# Editing a nanobody against the stress protein CsbD

The target was CsbD, a general stress protein from Bdellovibrionota, and the sequence used may be a single domain of it. The binding site lay on its helices, where small hydrophobic side chains sat among glutamates and lysines.

Target sequence: MTKKFENLTAWKPKKLRILRNNLNNRMSSFASKGSDAKDLQKSNMLFGLSEEQCAELLAEVKAILKSQVVRSVSE

Starting binder, a 117-residue nanobody: QLQLVESGGGLVQAGGSLRLSCTASGSTYSMGWFRQGPGKEREFVAYINRDGSRTYYADSVKGRFTISRDNAKNTLYLQMNSLKSEDTAVYYCAAFRMSRGYVDDVWGKGTRVTVSS

Modelled complex:
């Protein structure tokens, strides 16, 4: 996993949900196009991640989101 | 089809220890323990990734609970020490499995832990 995703437990829930949504979309692209999934721009948060790396990251994000107590949006 | 079976629950006095096990019927990815106390929402307890290199704990259990896994046996463990009455709950094993186009969570039926004062 790249260093930009090493401390996900420190991420706020909204940021984790955005990452989860981007990962879900990316996984859907892999499923429909396989190795032909569209190349991402370097500015994309998922740039350079393989299908397997995306899947592992998605599992981690989903587990961490289940660990978060419902909070005000100010968090 | 992946199935998860928890065991090791029971009645234990406060300050005691208990070890939970979760046996998977097949390949596993990342896994975790969750719990639901009486009248409460299900909450996260601990998480471990596939090779065991990354673990996370809920603040309420840090220092008292240890998650581990034995991939040769497809088994997840939760060692619970210094148990408190607030640890009373049904404990659930979960696995996070990659499928085509998504990541699934699969859940066991749970094992009951009761901590008495």
């Amino acid at each position: 996993m790249t260093k930009k995703f090493e401390n996900l437990t420190a991420w706020k829930p909204k940021k984790l949900r955005i990452l989860r949504n981007n990962l879900n979309n990316r996984m859907s692209s892999f499923a429909s196009k396989g190795s032909d999934a569209k190349d991402l721009q370097k500015s994309n948060m998922l740039f350079g991640l393989s299908e397997e790396q995306c899947a592992e990251l998605l599992a981690e994000v989903k587990a961490i989101l289940k660990s978060q107590v419902v909070r005000s949006v100010s968090e | 089809q992946l199935q998860l079976v928890e065991s090791g629950g029971g009645l234990v006095q406060a300050g005691g220890s208990l070890r939970l096990s979760c046996t998977a019927s097949g390949s596993t990815y990342s896994m975790g323990w969750f719990r639901q106390g009486p009248g409460k929402e299900r909450e996260f307890v601990a998480y471990i990734n596939r090779d065991g290199s990354r673990t996370y704990y809920a603040d309420s259990v840090k220092g008292r609970f240890t998650i581990s896994r034995d991939n040769a046996k497809n088994t997840l463990y939760l060692q619970m020490n210094s148990l408190k009455s607030e640890d009373t709950a049904v404990y659930y094993c979960a696995a996070f499995r990659m499928s085509r186009g998504y990541v699934d969570d699969v859940w066991g039926k749970g094992t009951r832990v009761t901590v008495s004062s």

All structures and binding outcomes here were computed, not measured. Residues are numbered sequentially along each chain, without an antibody numbering scheme.

In the starting model, the binder's Phe96, Met98 and Val103 covered a patch formed by the target's Met27, Ala55, Leu58, Ala59 and Ala63. Around it, the binder's Arg50, Arg54 and Asp105 made salt bridges to the target's Glu56, Glu60 and Lys66, respectively. Each trial edited the best design so far, called the baseline.

## Trial 1: R54K

Given R54K, the variant was expected to equal the baseline in binding the target. Lysine preserved the arginine's salt bridge to the target's Glu60, packed against Glu6 and Glu60, and hydrogen-bonded to the backbone of Phe5. Either positive side chain seemed to serve, and the extra contacts brought no clear advantage. The binder kept Arg54.

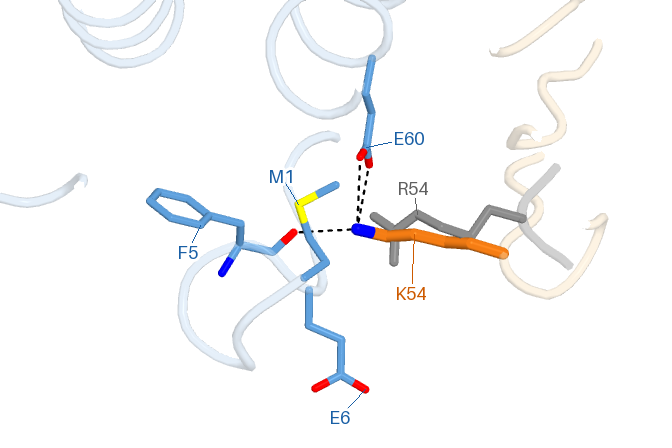
R54K beside the target's Phe5, Glu6 and Glu60, with the old side chain in gray, the new one in orange and target residues in blue. In every panel, a dashed line is a polar contact in that particular model; the discussion ignores those that don't recur across predictions.

## Trial 2: D104Q

With D104Q installed, the nanobody was predicted to be an equivalent binder. Aspartate and glutamine both only grazed the target's Lys62, which may be why removing the negative charge mattered so little. The edit was not kept.

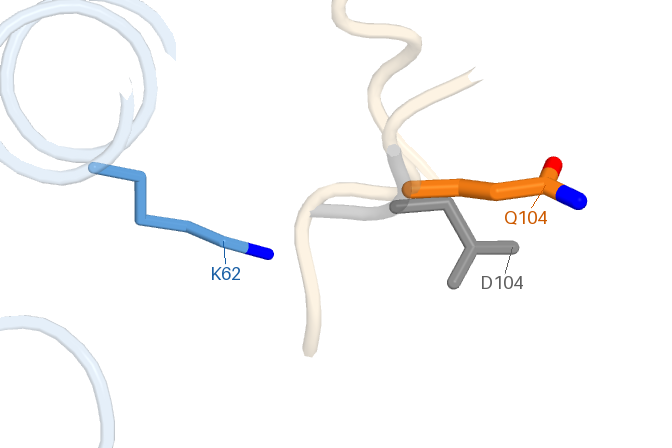
D104Q near the target's Lys62.

## Trial 3: Y47V+G101I

Against the target, the Y47V+G101I variant was modelled as performing on par with the baseline. Valine kept the tyrosine's contact with the target's Ala63 but did not reach Glu60, while position 101 stayed at the fringe of the interface.

Elsewhere, the binder's Phe44 and Tyr56 gained packing on the target's Ile64 and Leu8, and Tyr56 lost its hydrogen bond to the target's Glu60. Gains and losses may have cancelled. Neither edit was retained.

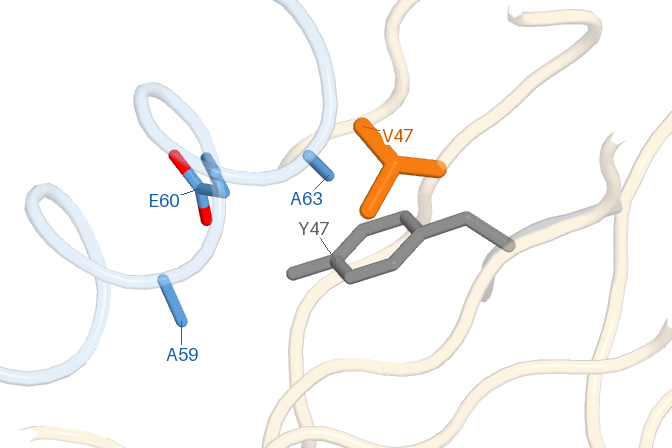
Y47V with the target's Ala59, Glu60 and Ala63.

## Trial 4: R50A

In predicted binding, the R50A variant was essentially unchanged. Arginine had lain against the target's Glu56 and formed a salt bridge with it, which alanine cannot do. The variant could not be placed reliably on the target, so its tolerance of that loss went unexplained. The binder kept Arg50.

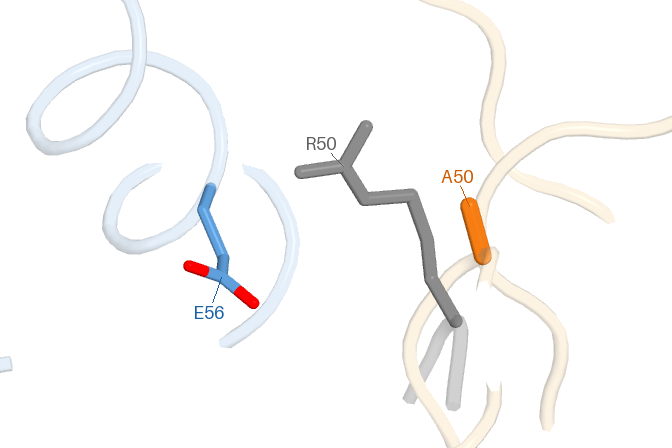
R50A beside the target's Glu56.

## Trial 5: R50Y+G101I

Given R50Y+G101I, the variant was expected to fall short of the baseline in binding. A neutral ring replaced the charge paired with the target's Glu56, and isoleucine replaced a glycine that skimmed the target around Met27 and Ala31. No dependable pose emerged, and this trial could not divide the blame between the edits. Both were dropped.

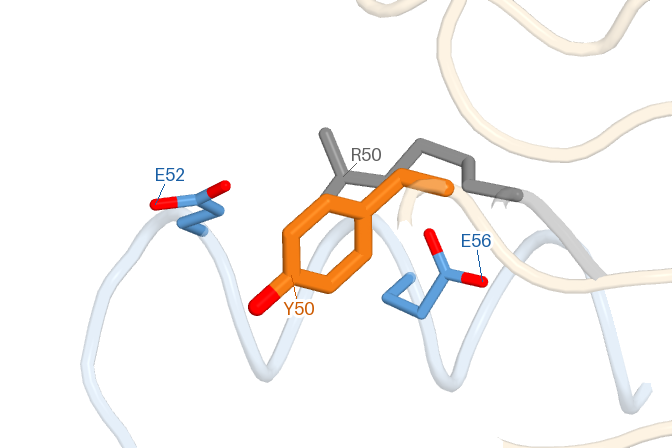
R50Y with the target's Glu52 and Glu56.

## Trial 6: M98L

With M98L in place, the nanobody was computed to bind about as well as the baseline. Methionine touched the target's Met27 and Ala55, whereas the shorter, branched leucine reached only Ala55. The Met27 contact therefore looked dispensable, although the binder retained Met98.

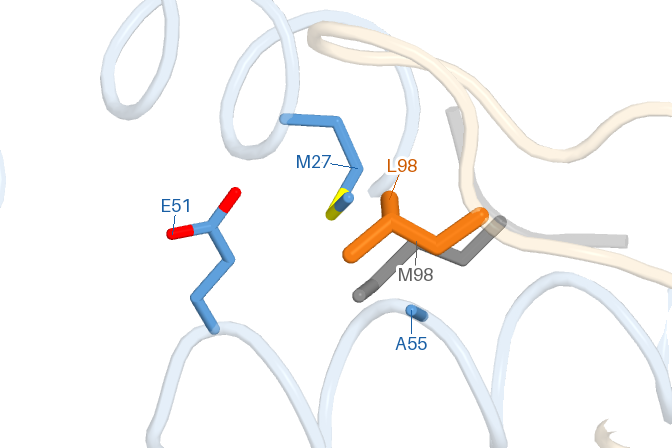
M98L among the target's Met27, Glu51 and Ala55.

## Trial 7: Y56M

Against the target, the Y56M variant was predicted to perform better than the baseline. Methionine gave up the tyrosine's hydrogen bond to the target's Glu60, but still packed against Thr9 and Glu60 and also reached Ile64. The binder's Arg54 gained packing on that same glutamate.

A flexible hydrophobic chain may have fitted this surface better than a rigid ring. Y56M became part of the baseline.

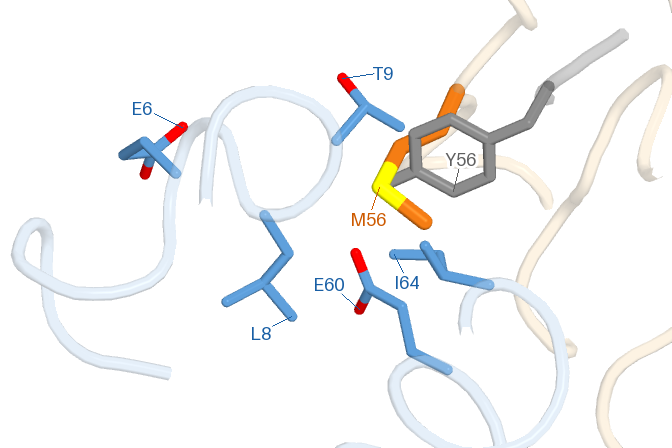
Y56M with the target's Thr9, Glu60 and Ile64.

## Trial 8: Y29Q+G101E

Predicted binding of the Y29Q+G101E variant was severely impaired. The binder's Tyr29 had rested on the target's Glu56 and hydrogen-bonded to the backbone of Glu52, while the binder's Gly101 made only glancing contact.

The variant's placement was uncertain. Losing the ring could have hurt, as could adding a negative charge near an acidic site, but neither edit was tested alone. Both were discarded.

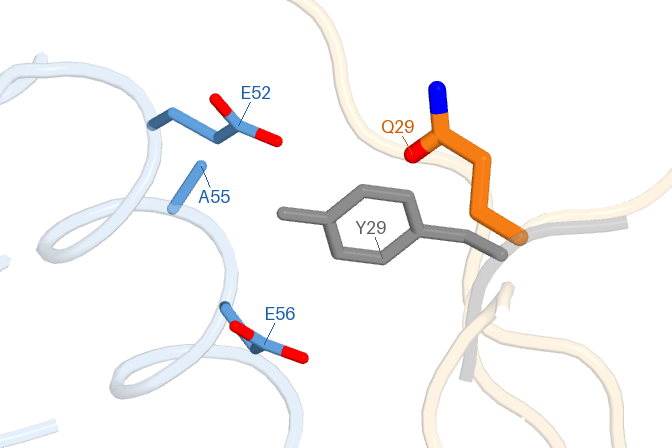
Y29Q beside the target's Glu52, Ala55 and Glu56.

## Trial 9: Y102W

Given Y102W, the variant was expected to bind less well than the baseline. Tyrosine had only brushed the target's Met27, and the tryptophan variant yielded no trustworthy pose, so the contacts did not explain the decline. The binder kept Tyr102.

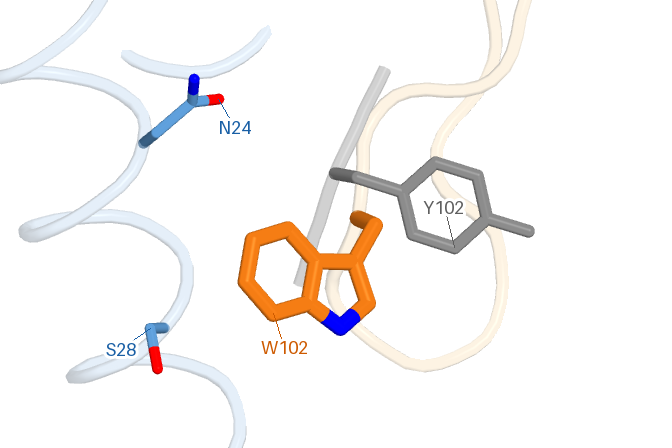
Y102W near the target's Asn24 and Ser28.

## Trial 10: D105E

With D105E installed, the nanobody was predicted to be a superior binder. Both acids packed against the target's Lys66 and formed a salt bridge with it, so the differences lay elsewhere. The binder's Tyr29 gained a hydrogen bond to the target's Glu52 and packing on Ala59, and the binder's Tyr47 gained a hydrogen bond to the target's Glu60. Meanwhile, the binder's Phe34 and Met56 lost packing on the target's Ala63 and Glu60.

Glutamate is one carbon longer than aspartate, which may have let the nanobody settle differently while holding the same charge pair. D105E joined Y56M in the baseline.

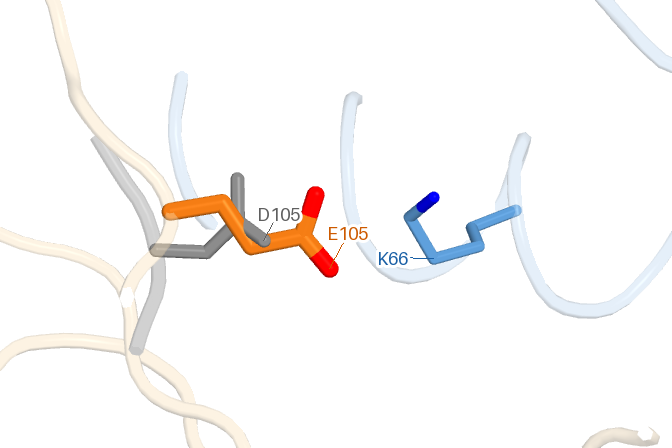
D105E beside the target's Lys66.

## Trial 11: R50S

Against the target, the R50S variant was modelled as performing worse than the baseline. By now, the binder's Arg50 formed its salt bridge with the target's Glu52 while lying against Glu56. Serine offered a hydrogen bond to Glu56 instead.

The pose shifted, and although new contacts formed elsewhere, the binder's Tyr29 lost its hold on the target's Glu52 and Ala59. Since alanine had been tolerated in the starting design, the arginine's value may have depended on the surrounding interface. The edit was dropped.

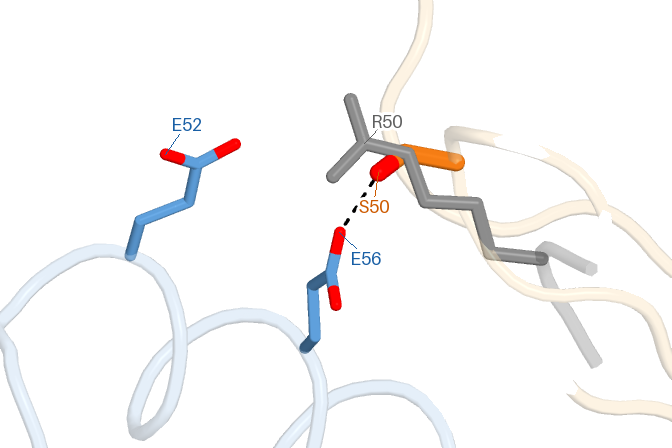
R50S with the target's Glu52 and Glu56.

## Trial 12: E105L

In computed binding, the E105L variant was impaired. Leucine lost both the salt bridge and the packing with the target's Lys66, leaving only faint contact with Val73. The nanobody moved, gaining some packing but again pulling its Tyr29 away from the target's Glu52 and Ala59.

Aspartate and glutamate had both paired with the lysine, so the missing negative charge was a likely cause. The binder kept Glu105.

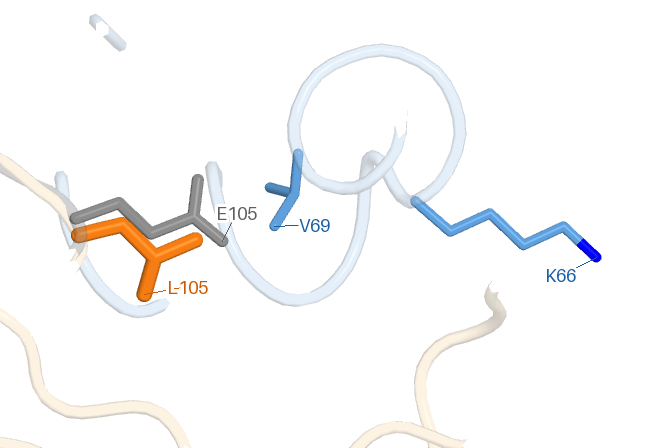
E105L near the target's Lys66 and Val69.

## Trial 13: R50Y

Given R50Y alone, the variant was expected to fall far short of the baseline in binding. Tyrosine could not replace the arginine's salt bridge to the target's Glu52, and no reliable bound arrangement was found. Serine had also removed the charge from this baseline, at a smaller cost, which suggested that the bulky ring was an additional problem. The baseline stood.

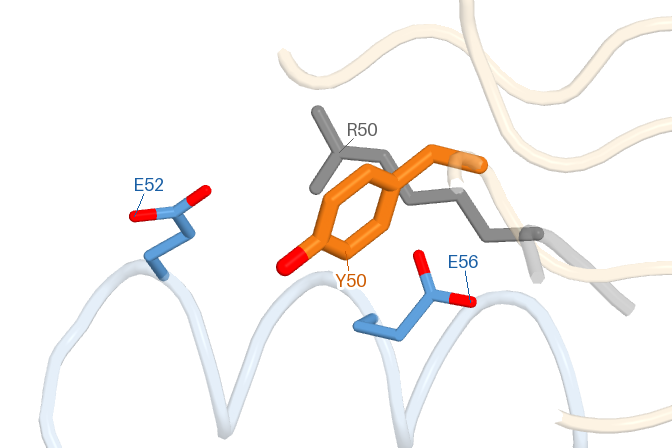
R50Y beside the target's Glu52 and Glu56.

## Trial 14: Y47L

With Y47L in place, the nanobody was predicted to be a better binder. Tyrosine had hydrogen-bonded to the target's Glu60 and packed against Glu60, Ala63 and Ile64. Leucine sat on Ala59 and Glu60 in a shifted pose. The binder's Phe34 and Phe44 now met the target's Ala63, and the binder's Asn49 met the target's Glu56, although the binder's Tyr29 gave up contacts.

A medium-sized hydrophobic side chain may have allowed a better overall fit. The shorter valine had brought no gain, but it was tried alongside another edit on an earlier baseline. Y47L was carried forward.

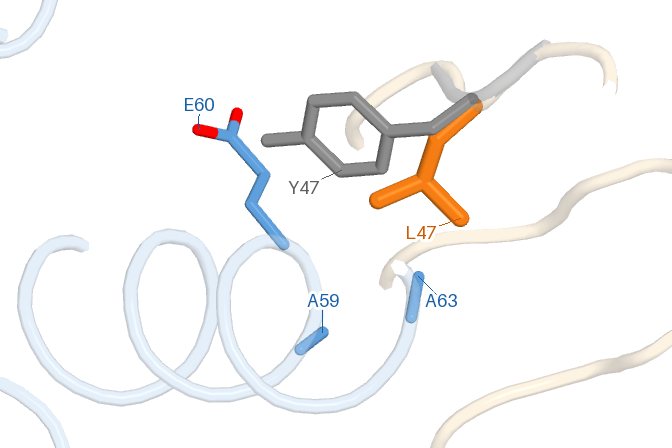
Y47L with the target's Ala59, Glu60 and Ala63, the old binder superimposed on the new pose.

## Trial 15: S30R

Against the target, the S30R variant was predicted to perform far worse than the baseline. The small serine had made only light contact with the target's Glu56 and Ala59. Arginine might seem a natural partner for the nearby glutamate, but its long chain may not have fitted. Without a credible pose, that remained a guess. The edit was discarded.

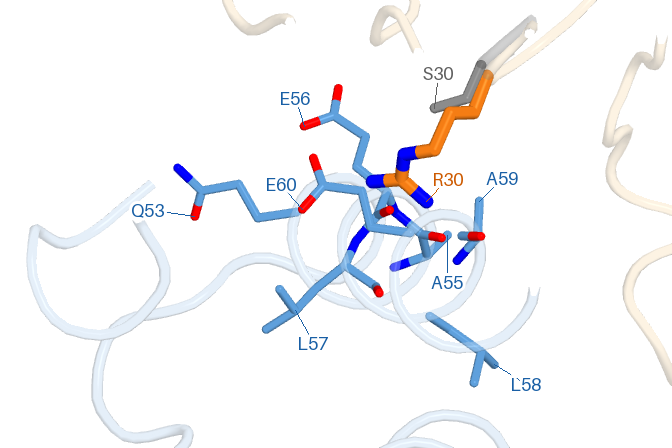
S30R laid onto the earlier design's pose, near the target's Glu56, Ala59 and Glu60.

## Trial 16: S30M

Modelled binding of the S30M variant was greatly impaired. Methionine did pack against the target's Glu56 and Glu60, and the binder's Met56 reached the target's Leu8. However, the binder's Leu47 came off the target's Ala59, and the binder's Glu105 lost a salt bridge it had been making to the target's Lys62.

As with arginine, extra bulk seemed hard to accommodate in this baseline. The edit was not adopted.

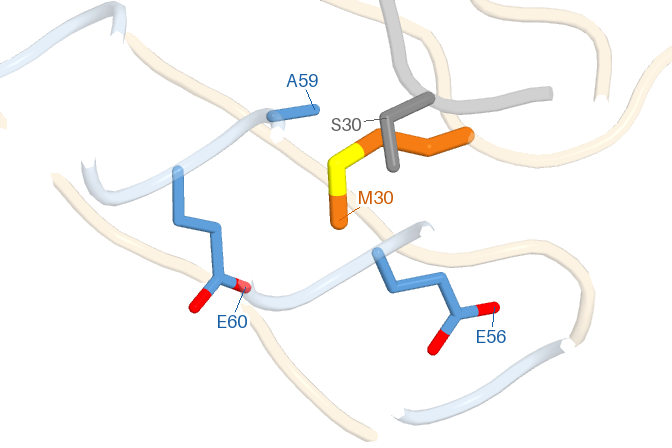
S30M among the target's Glu56, Ala59 and Glu60.

## Trial 17: M98Y

Given M98Y, the variant was expected to match the baseline in binding. Tyrosine stayed on the target's Ala55 and traded Met27 and Glu51 for Glu52, which the binder's Tyr29 no longer packed against. Methionine, leucine and tyrosine had all covered the target's Ala55, perhaps the main job of this position. The binder kept Met98.

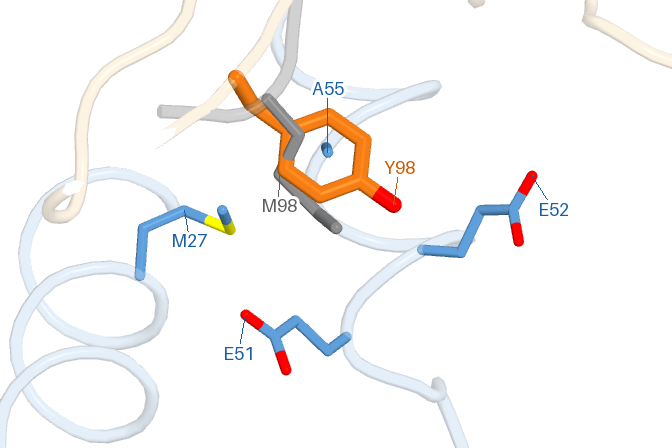
M98Y with the target's Met27, Glu51, Glu52 and Ala55.

## Trial 18: S30M+F96W

With S30M+F96W installed, the nanobody was predicted to be a superior binder. The binder's Phe96 had been resting only on the target's Ala59, whereas the larger tryptophan spread across Ala59, Lys62, Ala63 and Lys66. The pose shifted, and the binder's Met30 lay on the target's Ala59, Glu60 and Ala63. The binder's Tyr29 moved from the target's Glu52 to Ala55, Glu56 and Ala59, while the binder's Phe34 and Phe44 left the target's Ala63.

S30M alone had been very costly on this same baseline, so tryptophan may have favored a pose with room for the methionine. F96W was never tried alone, leaving it unknown whether the methionine helped or was merely tolerated. Both edits were kept.

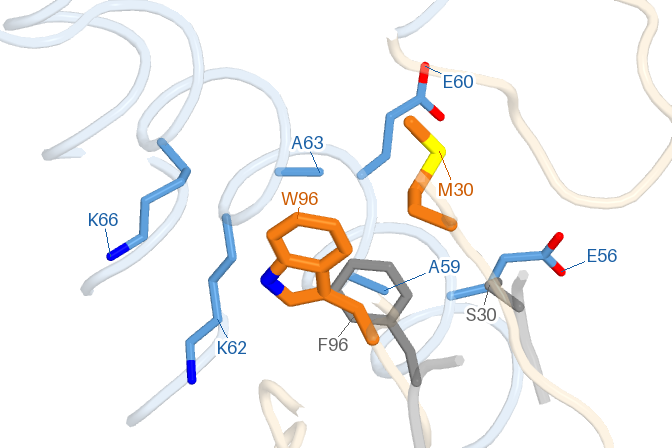
S30M+F96W with the target's Glu56, Ala59, Glu60, Lys62, Ala63 and Lys66.

## The final design

The best design carried S30M+Y47L+Y56M+F96W+D105E. It was predicted to bind far better than the starting nanobody, and its interface was modelled with confidence.

Final sequence: QLQLVESGGGLVQAGGSLRLSCTASGSTYMMGWFRQGPGKEREFVALINRDGSRTMYADSVKGRFTISRDNAKNTLYLQMNSLKSEDTAVYYCAAWRMSRGYVDEVWGKGTRVTVSS

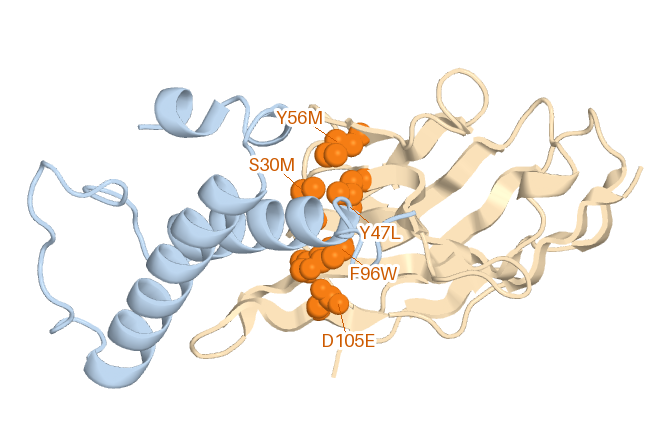
The whole final complex, with the target in pale blue, the binder in pale orange and side chains that differ from the start as orange spheres.

## What this target wants from a binder

The predictions favored hydrophobic cover over the target's Ala55, Ala59 and Ala63, whose small side chains let a partner approach the helix closely. The binder supplied it with Tyr29, Met30, Leu47, Trp96, Met98 and Val103, the last also making a backbone hydrogen bond to the target's Lys62. Leucine at binder position 47 and methionine at 56 were each preferred to tyrosine, even at the cost of a hydrogen bond. Position 98 accepted several sizeable side chains.

Around that core, the predictions favored complementary charges. The binder's Arg50 faced the target's Glu52 and Glu56, and either arginine or lysine at binder position 54 paired with the target's Glu60. Binder position 105 did best with glutamate against the target's Lys66, on which the binder's Phe34 and Trp107 also packed.

The binder edits to avoid, by these predictions, were serine and especially tyrosine at 50, leucine at 105, tryptophan at 102, and the pair Y29Q+G101E. Long side chains at position 30 were strongly disfavored while position 96 held phenylalanine, and methionine there was favored only together with Trp96.